# Changes to a minibinder against an archaemetzincin family Zn-dependent metalloprotease from Nitrospirota

Target sequence: MLKKILIIPIGDIDQYILHSISQKLEKTFHDKLEIGKKIQLPQDSYDSDRKQYNSSIILQNIKPIKPTNVDLILGITDVDLFVPELNFVFGEADVSSGITIISLLRLKPEFYGETPDMKLFLERAEKEAIHELGHAYWLGHCTNPNCIMYFSNTIYDTDIKGSGFCRKCRRLLGYF

Starting binder sequence: MKKYFSYKGVKMSEKNAKIIDKLLKDPETEKIDTSYLFGQLNREDRKIYLEAAKEEGLKVLFP

The two are predicted to dock like this:
């Protein structure tokens, strides 16, 4: 079934990055992509002790603004995200609502004290977007470290895994 | 605790029924583990779990 995916920038996100991710998602899922209007970070998602934003609260704030003609949402932000059980997350998906979010912050080589590298950054961002949308398609985490559904504890796990679904995950999707 | 294969009249393995019961018990404190458990279910049983979670007002959030 062809789905409509809306990308929502949360804060000021470079249009080149948005279009690169959109193109990759179209090739990966064969779905319709649209880049929507920017929204502001919900202030109630900020945790001052952590200096991070609670991704689950951001997802809750997006839910009431989801258009009825949109099947899935990918929020893209550049601030640091967390859930209470973890020190940080690269992204999160609300499986029931089909609303997802990724953060670009920890995907940048500069975050780790490395030289800027747009190609590496975009590859990481595309992988994380595919991973969260995989959850929206009812995929869980995969134990195969080369599958895009493998949980990344660090950025190195993201760099090692591929951008594609393993055979088991592709079969479970039923669209590929 | 009730098993979901009797709840919806859908035949499922005892293993998958136990997974669904565990996922419904306390999913918010073990999000990574719940995502791996969810991943062990076939597509039909994933649908049953998601419908049950919605009926209970439970959010299913995976990082």
């Amino acid at each position: 079934m062809l789905k409509k995916i809306l990308i929502i920038p949360i804060g000021d996100i470079d249009q080149y990055i948005l279009h690169s991710i959109s193109q990759k998602l179209e090739k990966t899922f064969h779905d319709k992509l649209e880049i929507g209007k920017k929204i502001q970070l919900p202030q109630d998602s900020y945790d001052s002790d952590r200096k991070q934003y609670n991704s689950s609260i951001i997802l809750q704030n997006i839910k009431p603004i989801k258009p009825t003609n949109v099947d899935l949402i990918l929020g893209i932000t550049d601030v640091d995200l967390f859930v209470p059980e973890l020190n940080f997350v690269f992204g999160e998906a609300d499986v029931s609502s089909g609303i997802t979010i990724i953060s670009l912050l920890r995907l940048k080589p500069e975050f780790y004290g490395e030289t800027p590298d747009m190609k590496l950054f975009l590859e990481r961002a595309e992988k994380e977007a595919i991973h969260e949308l995989g959850h929206a398609y009812w995929l869980g985490h995969c134990t195969n470290p080369n599958c895009i559904m493998y949980f990344s504890n660090t950025i190195y796990d993201t760099d090692i895994k591929g951008s594609g679904f393993c055979r088991k995950c592709r079969r479970l999707l039923g669209y590929f | 605790m009730k098993k979901y294969f009797s709840y919806k009249g859908v035949k499922m393995s005892e293993k998958n029924a136990k997974i669904i019961d565990k996922l419904l018990k306390d999913p918010e404190t073990e999000k990574i583990d719940t995502s791996y458990l969810f991943g062990q279910l076939n597509r039909e049983d994933r649908k049953i779990y998601l419908e049950a979670a919605k009926e209970e007002g439970l959010k299913v959030l995976f990082p």

All structures here were computed, and each change in binding reflects how a structure prediction model judged that variant's interface, so nothing was measured.

## K31R+S35A

The first candidate, K31R+S35A, gave a predicted gain over the starting binder. Both positions lay in the binder's second helix. Lys31 had formed a hydrogen bond to target Ser56 and a salt bridge with Glu92. Arg31 kept these, packed against target Val83 and Glu85, and engaged Glu85 through a salt bridge and a backbone hydrogen bond. Arginine's broad, charged tip is well suited to spanning neighboring acidic groups.

Ala35 gave up the hydrogen bonds that the serine side chain had made to target His141, but kept the packing and the backbone-to-backbone bond with that residue. The hydroxyl therefore seemed dispensable, and alanine generally favors a helix. The gain belonged to the pair, and this candidate became the parent sequence, the design on which further changes were made.

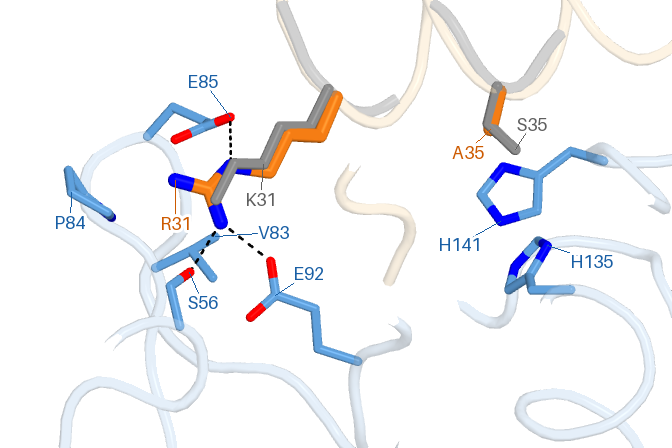
K31R+S35A near target Ser56, Glu85, Glu92 and His141, with old side chains in gray, new ones in orange and target residues in blue. Here and below, any dashes link polar atoms that lie close in one sampled model; a bond that most other predictions lack is treated as absent in the text.

## V60Y+P63Y

Predicted binding was weaker with V60Y+P63Y, two changes in the binder's C-terminal tail. Tyr60 preserved the backbone hydrogen bond with target Val95, but its side chain rested on Asp94 and Ser96 instead of Val95. Tyr63 lay against target Val83, Leu86, Val89 and Phe151 and hydrogen-bonded to Glu85. It lost the bonds that the backbone of Pro63 had made to target His131, His135 and His141.

Elsewhere, binder Arg31 lost its hydrogen bonds to target Ser56 and Glu85, and binder Ile32 came away from target Leu86. The large rings may have found new surface at the cost of a better arrangement, though neither could be blamed alone. The parent sequence was retained.

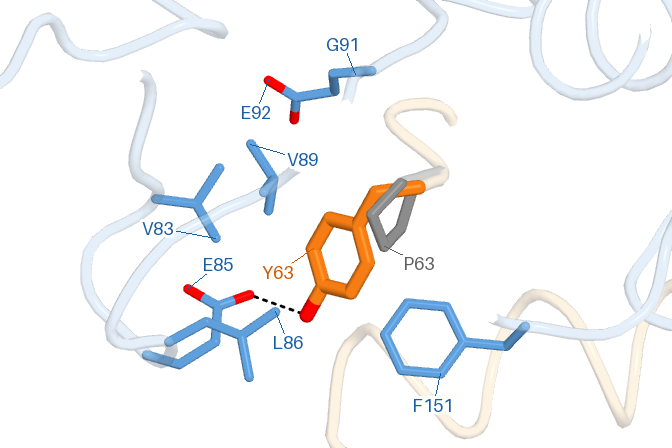
The P63Y change, with target Val83, Glu85, Leu86, Val89 and Phe151.

## L50F

L50F, in the binder's third helix, was predicted to be harmful and was dropped. Leu50 had packed against target Val95 and Trp138. Phe50 touched both and also reached Ser96, so lost contacts did not explain the result. A flat, rigid ring may simply have fitted this hydrophobic spot less comfortably than leucine.

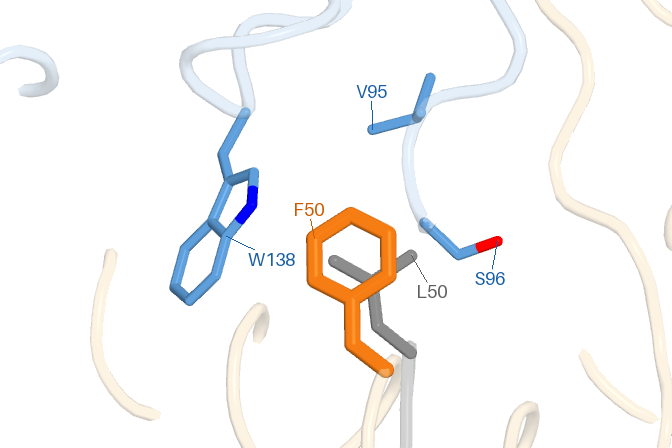
L50F beside target Val95, Ser96 and Trp138.

## L61V

Shortening a tail residue with L61V led to a predicted loss. In the parent sequence, Leu61 lay against target Asp94, whereas Val61 touched Glu92, Ala93 and Asp94 along the same target strand. Valine usually suits an extended backbone, and the contacts offered no clear reason for the decline. Leu61 stayed.

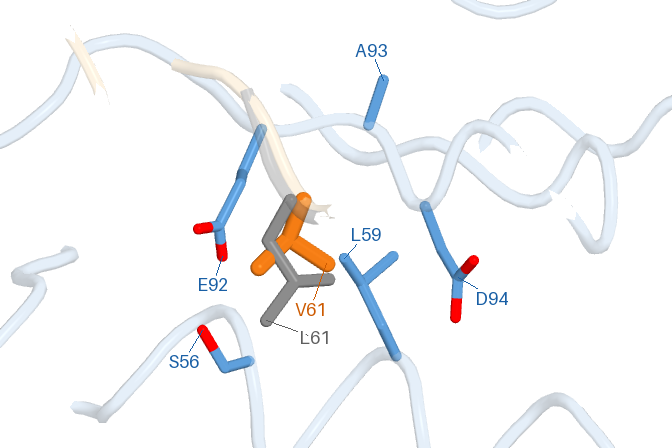
L61V alongside target Glu92, Ala93 and Asp94.

## L61K+P63I

The combination L61K+P63I was predicted to be damaging. Lys61 packed against target Ser56, Glu92 and Asp94, but formed no salt bridge despite its acidic neighbors. Ile63 touched target Val89, Glu92 and Phe151 and kept the backbone hydrogen bond to His131, while the bonds to His135 and His141 disappeared. Binder Arg31 also lost its backbone bond to target Glu85.

Both replacements of Pro63 had thus disturbed the histidine contacts, suggesting that proline's constrained ring helped position the chain end. Each had come with a second change, however, so its cost remained uncertain. This pair was not kept.

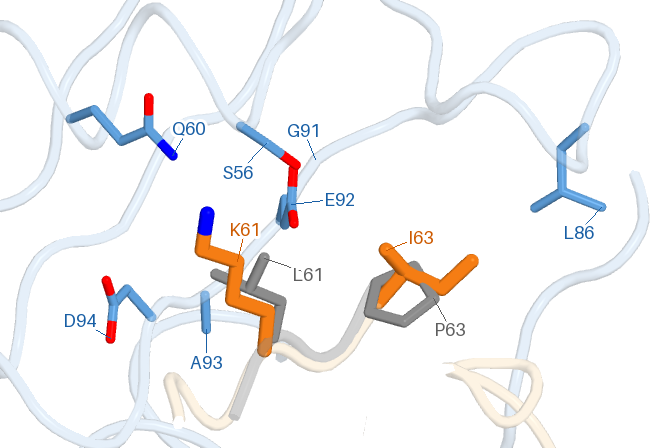
L61K+P63I, with target Ser56, Glu92 and Asp94 among the surrounding residues.

## V60W

With V60W, the predicted loss was large. Like tyrosine before it, Trp60 held the backbone hydrogen bond with target Val95 but no longer packed on that residue, lying against Ser96 instead. Because this change came alone, it gave firmer evidence against a bulky aromatic at this tail position. The site probably needed a compact side chain that could nestle against target Val95, and the parent sequence kept its valine.

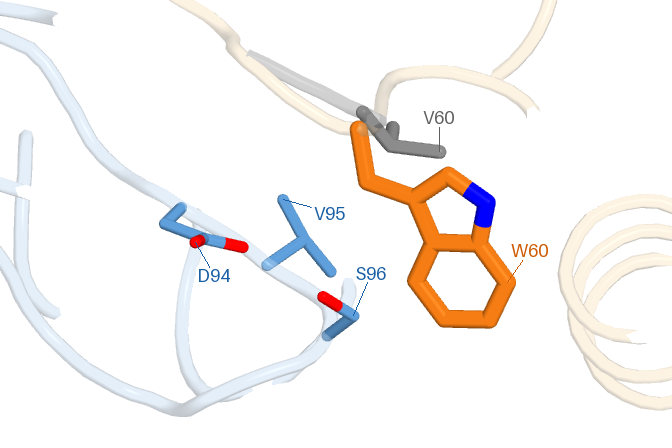
V60W next to target Asp94, Val95 and Ser96.

## I32L+F62Y

I32L+F62Y weakened predicted binding and was set aside. In the second helix, Leu32 packed on target Leu86 and Phe151 just as isoleucine had. In the tail, Tyr62 reproduced the backbone hydrogen bond of Phe62 with target Ala93 and its packing on Val95 and His135.

The unchanged contacts left the loss unexplained. Altered branching at position 32 or a hydroxyl without a partner at position 62 could have been responsible, but the candidate could not distinguish them.

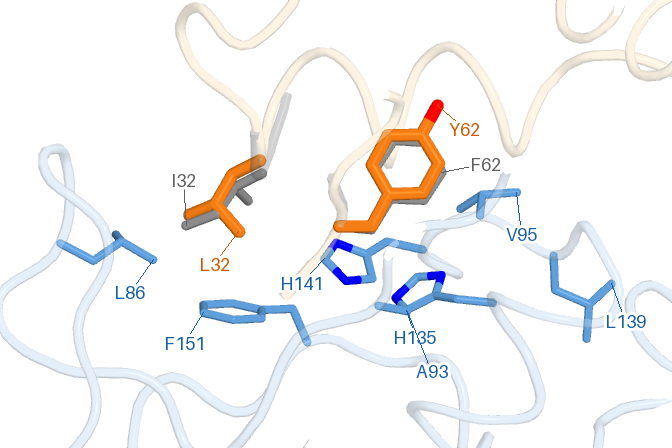
I32L+F62Y among target Leu86, Phe151, Ala93, Val95 and His135.

## R43M

R43M, in the third helix, was predicted to be advantageous. In the parent sequence, Arg43 had only grazed target Leu172. Met43 settled against target Trp138, Leu172, Tyr175 and Phe176, a largely aromatic patch near the target's C-terminus. A flexible, uncharged side chain can adapt to such a surface without the cost of burying a charge, which probably accounted for the gain. This candidate became the new parent sequence.

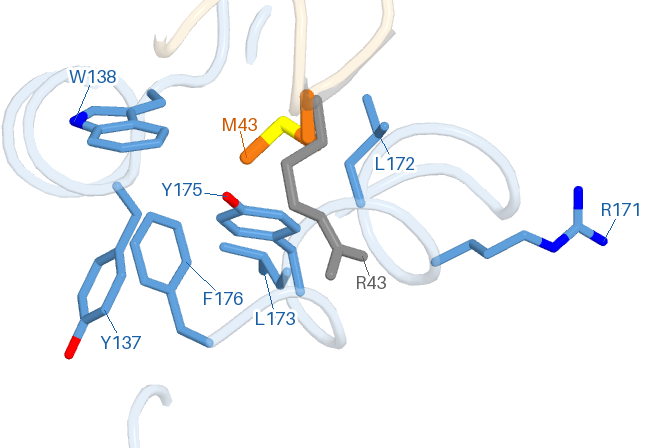
R43M with target Trp138, Leu172, Tyr175 and Phe176.

## F38R

Predicted binding was far weaker after F38R. Phe38, in the second helix, had packed against target Trp138 and Leu139. With arginine there, the model could not place the binder reliably, so no new contacts could be interpreted. Exchanging an aromatic ring for a charged group plausibly removed a hydrophobic anchor, and Phe38 was retained.

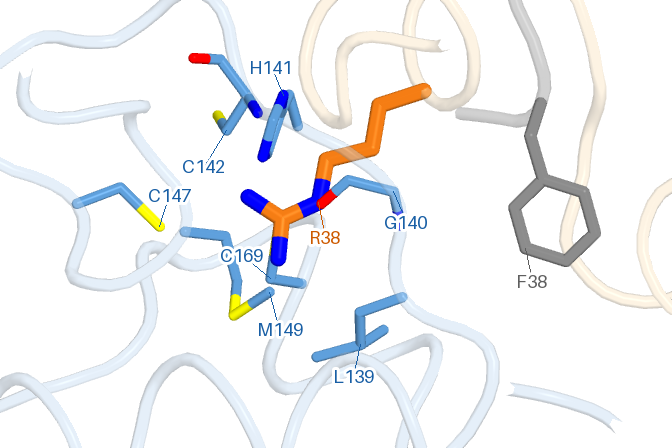
The F38R variant laid onto the parent sequence's pose, near target Leu139, Gly140 and His141.

## R46M

R46M produced a large predicted loss. Arg46, in the third helix, had donated a hydrogen bond to the backbone of target Trp138. Met46 could pack against that residue but could not replace the bond, and binder Met43 also lost touch with target Leu172.

The same substitution had been predicted to help at position 43, about one helical turn away. The likely difference was that Arg46 had a specific polar partner, while Arg43 had been contributing little beside a hydrophobic patch. Arg46 remained in place.

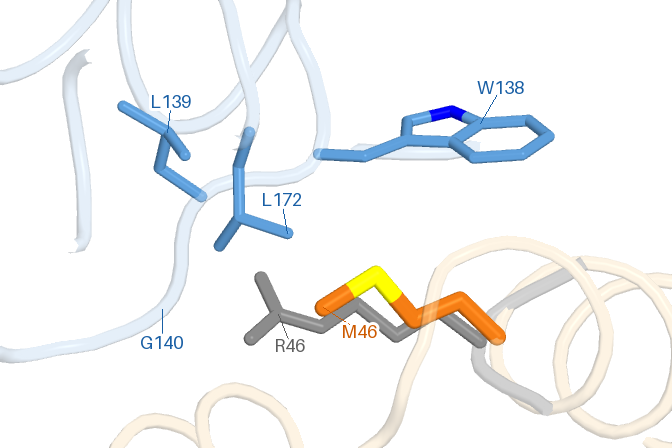
R46M near target Trp138, Leu139, Gly140 and Leu172.

## F62D

F62D was predicted to be severely damaging and was discarded. Phe62 had secured the tail by packing on target Val95 and His135 while its backbone bonded to Ala93. The aspartate variant yielded no dependable arrangement of the complex. A short, negatively charged side chain was probably unable to fill the space left by the ring, and it would be costly to bury against valine.

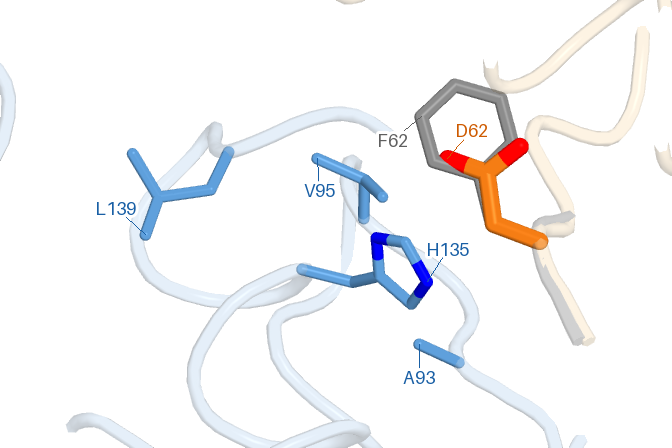
F62D with target Ala93, Val95, His135 and Leu139.

## P27A

A predicted gain followed P27A, in a binder loop shortly before the second helix. Neither Pro27 nor Ala27 made any consistent contact with the target, so the interface contacts did not explain it. Removing proline's backbone constraint may have let the neighboring helix sit more favorably. The change was carried into the parent sequence.

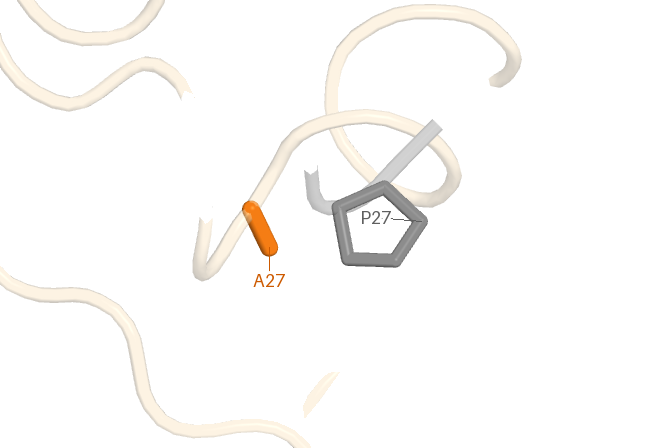
P27A, with no target residue close enough to be drawn.

## K47Q

K47Q was predicted to be harmless, with no clear benefit. Gln47, in the third helix, packed on target Trp138 as lysine had and added a hydrogen bond to target Tyr175. Meanwhile, binder Glu44 lost its own bond to Tyr175, so the two effects may have cancelled. The positive charge appeared unnecessary here, but the parent sequence kept Lys47.

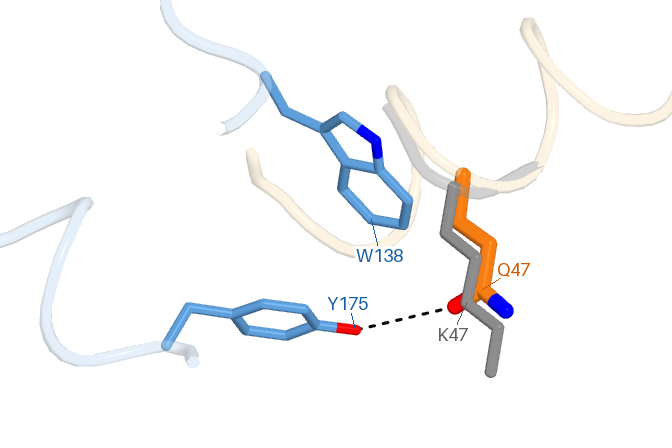
K47Q beside target Trp138 and Tyr175.

## K59H

Predicted binding was essentially unchanged by K59H. Lys59, in the tail, had rested against target Gln60, while His59 only brushed Gln60 and Asp94. That light contact with a polar surface seemed to matter little, and the change was not adopted.

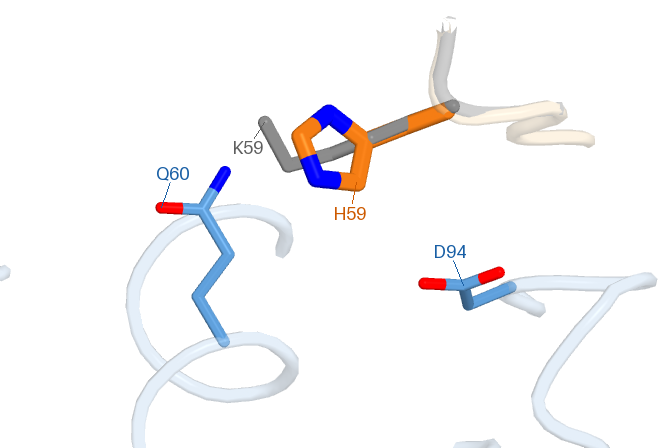
K59H near target Gln60 and Asp94.

## R31G

R31G was predicted to be tolerated, leaving the outcome about level with the parent sequence. Gly31 lost the hydrogen bond to target Ser56, the packing on Val83 and the salt bridges with Glu85 and Glu92, and it barely reached His141. Binder Glu30 gained a contact with target Leu86, which may have compensated in part.

The extensive polar network of Arg31 was therefore dispensable in this background, a reason not to credit it with the earlier gain from K31R+S35A. Since glycine offered no advantage, Arg31 stayed.

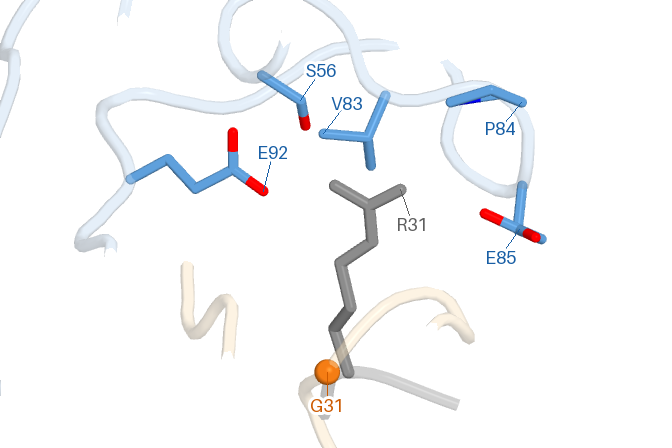
R31G with target Ser56, Val83, Glu85 and Glu92.

## V60I

V60I made no appreciable difference to predicted binding. Ile60 kept both the backbone hydrogen bond and the packing with target Val95, whereas tyrosine and tryptophan had each lost that packing. The position appeared to accept a compact, beta-branched side chain, with no reward for the extra carbon. Val60 was retained.

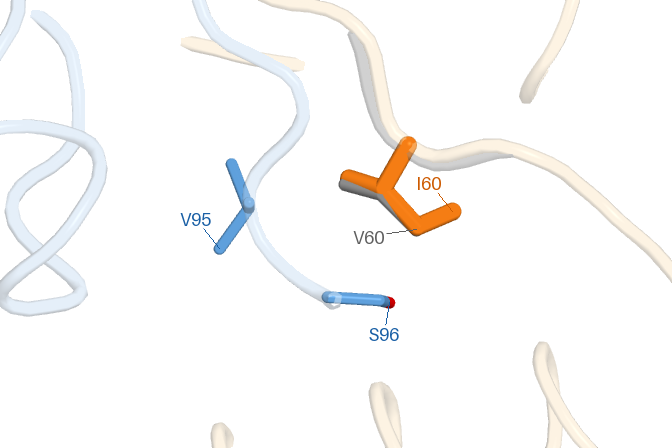
V60I next to target Val95 and Ser96.

## The resulting design

The best design combined P27A, K31R, S35A and R43M. Its predicted binding was far stronger than that of the starting binder, and its interface was modelled with confidence.

Final binder sequence: MKKYFSYKGVKMSEKNAKIIDKLLKDAETERIDTAYLFGQLNMEDRKIYLEAAKEEGLKVLFP

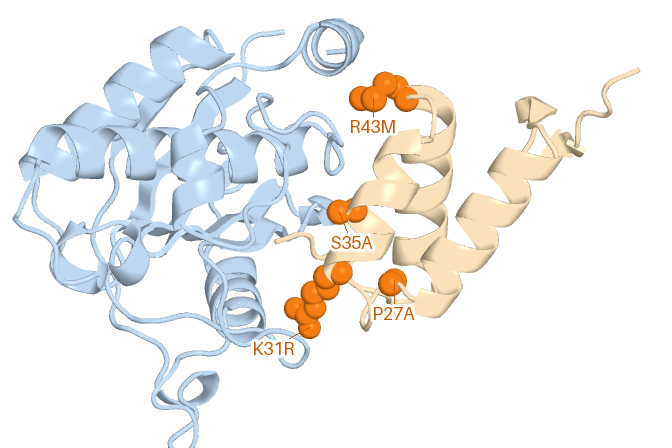
The whole final complex, with the target in pale blue, the binder in pale orange and side chains that differ from the start as orange spheres.

## What the target asked of a binder

The predictions favored hydrophobic cover around target Trp138. Binder Phe38 packed on Trp138 and Leu139, Leu50 spanned Trp138 and Val95, and the flexible Met43 reached Leu172, Tyr175 and Phe176. Among these, Arg46 supplied a hydrogen bond to the Trp138 backbone that nonpolar packing did not replace.

They also favored a tail whose backbone bonded to target Ala93 and Val95. It fared best with valine or isoleucine at binder position 60, leucine at 61 and phenylalanine at 62. The evidence for Pro63, against the target histidines, and for Ile32, against target Leu86 and Phe151, came only from paired changes, as did that for Ala35 at target His141. Binder positions 31, 47 and 59 each accepted a different side chain, and alanine was preferred to proline at 27, away from the interface.

The changes to avoid were a charge in place of Phe38 or Phe62, loss of the hydrogen bond donor at 46, and aromatic bulk at 50 or 60. Touching more target residues was not enough by itself to strengthen predicted binding.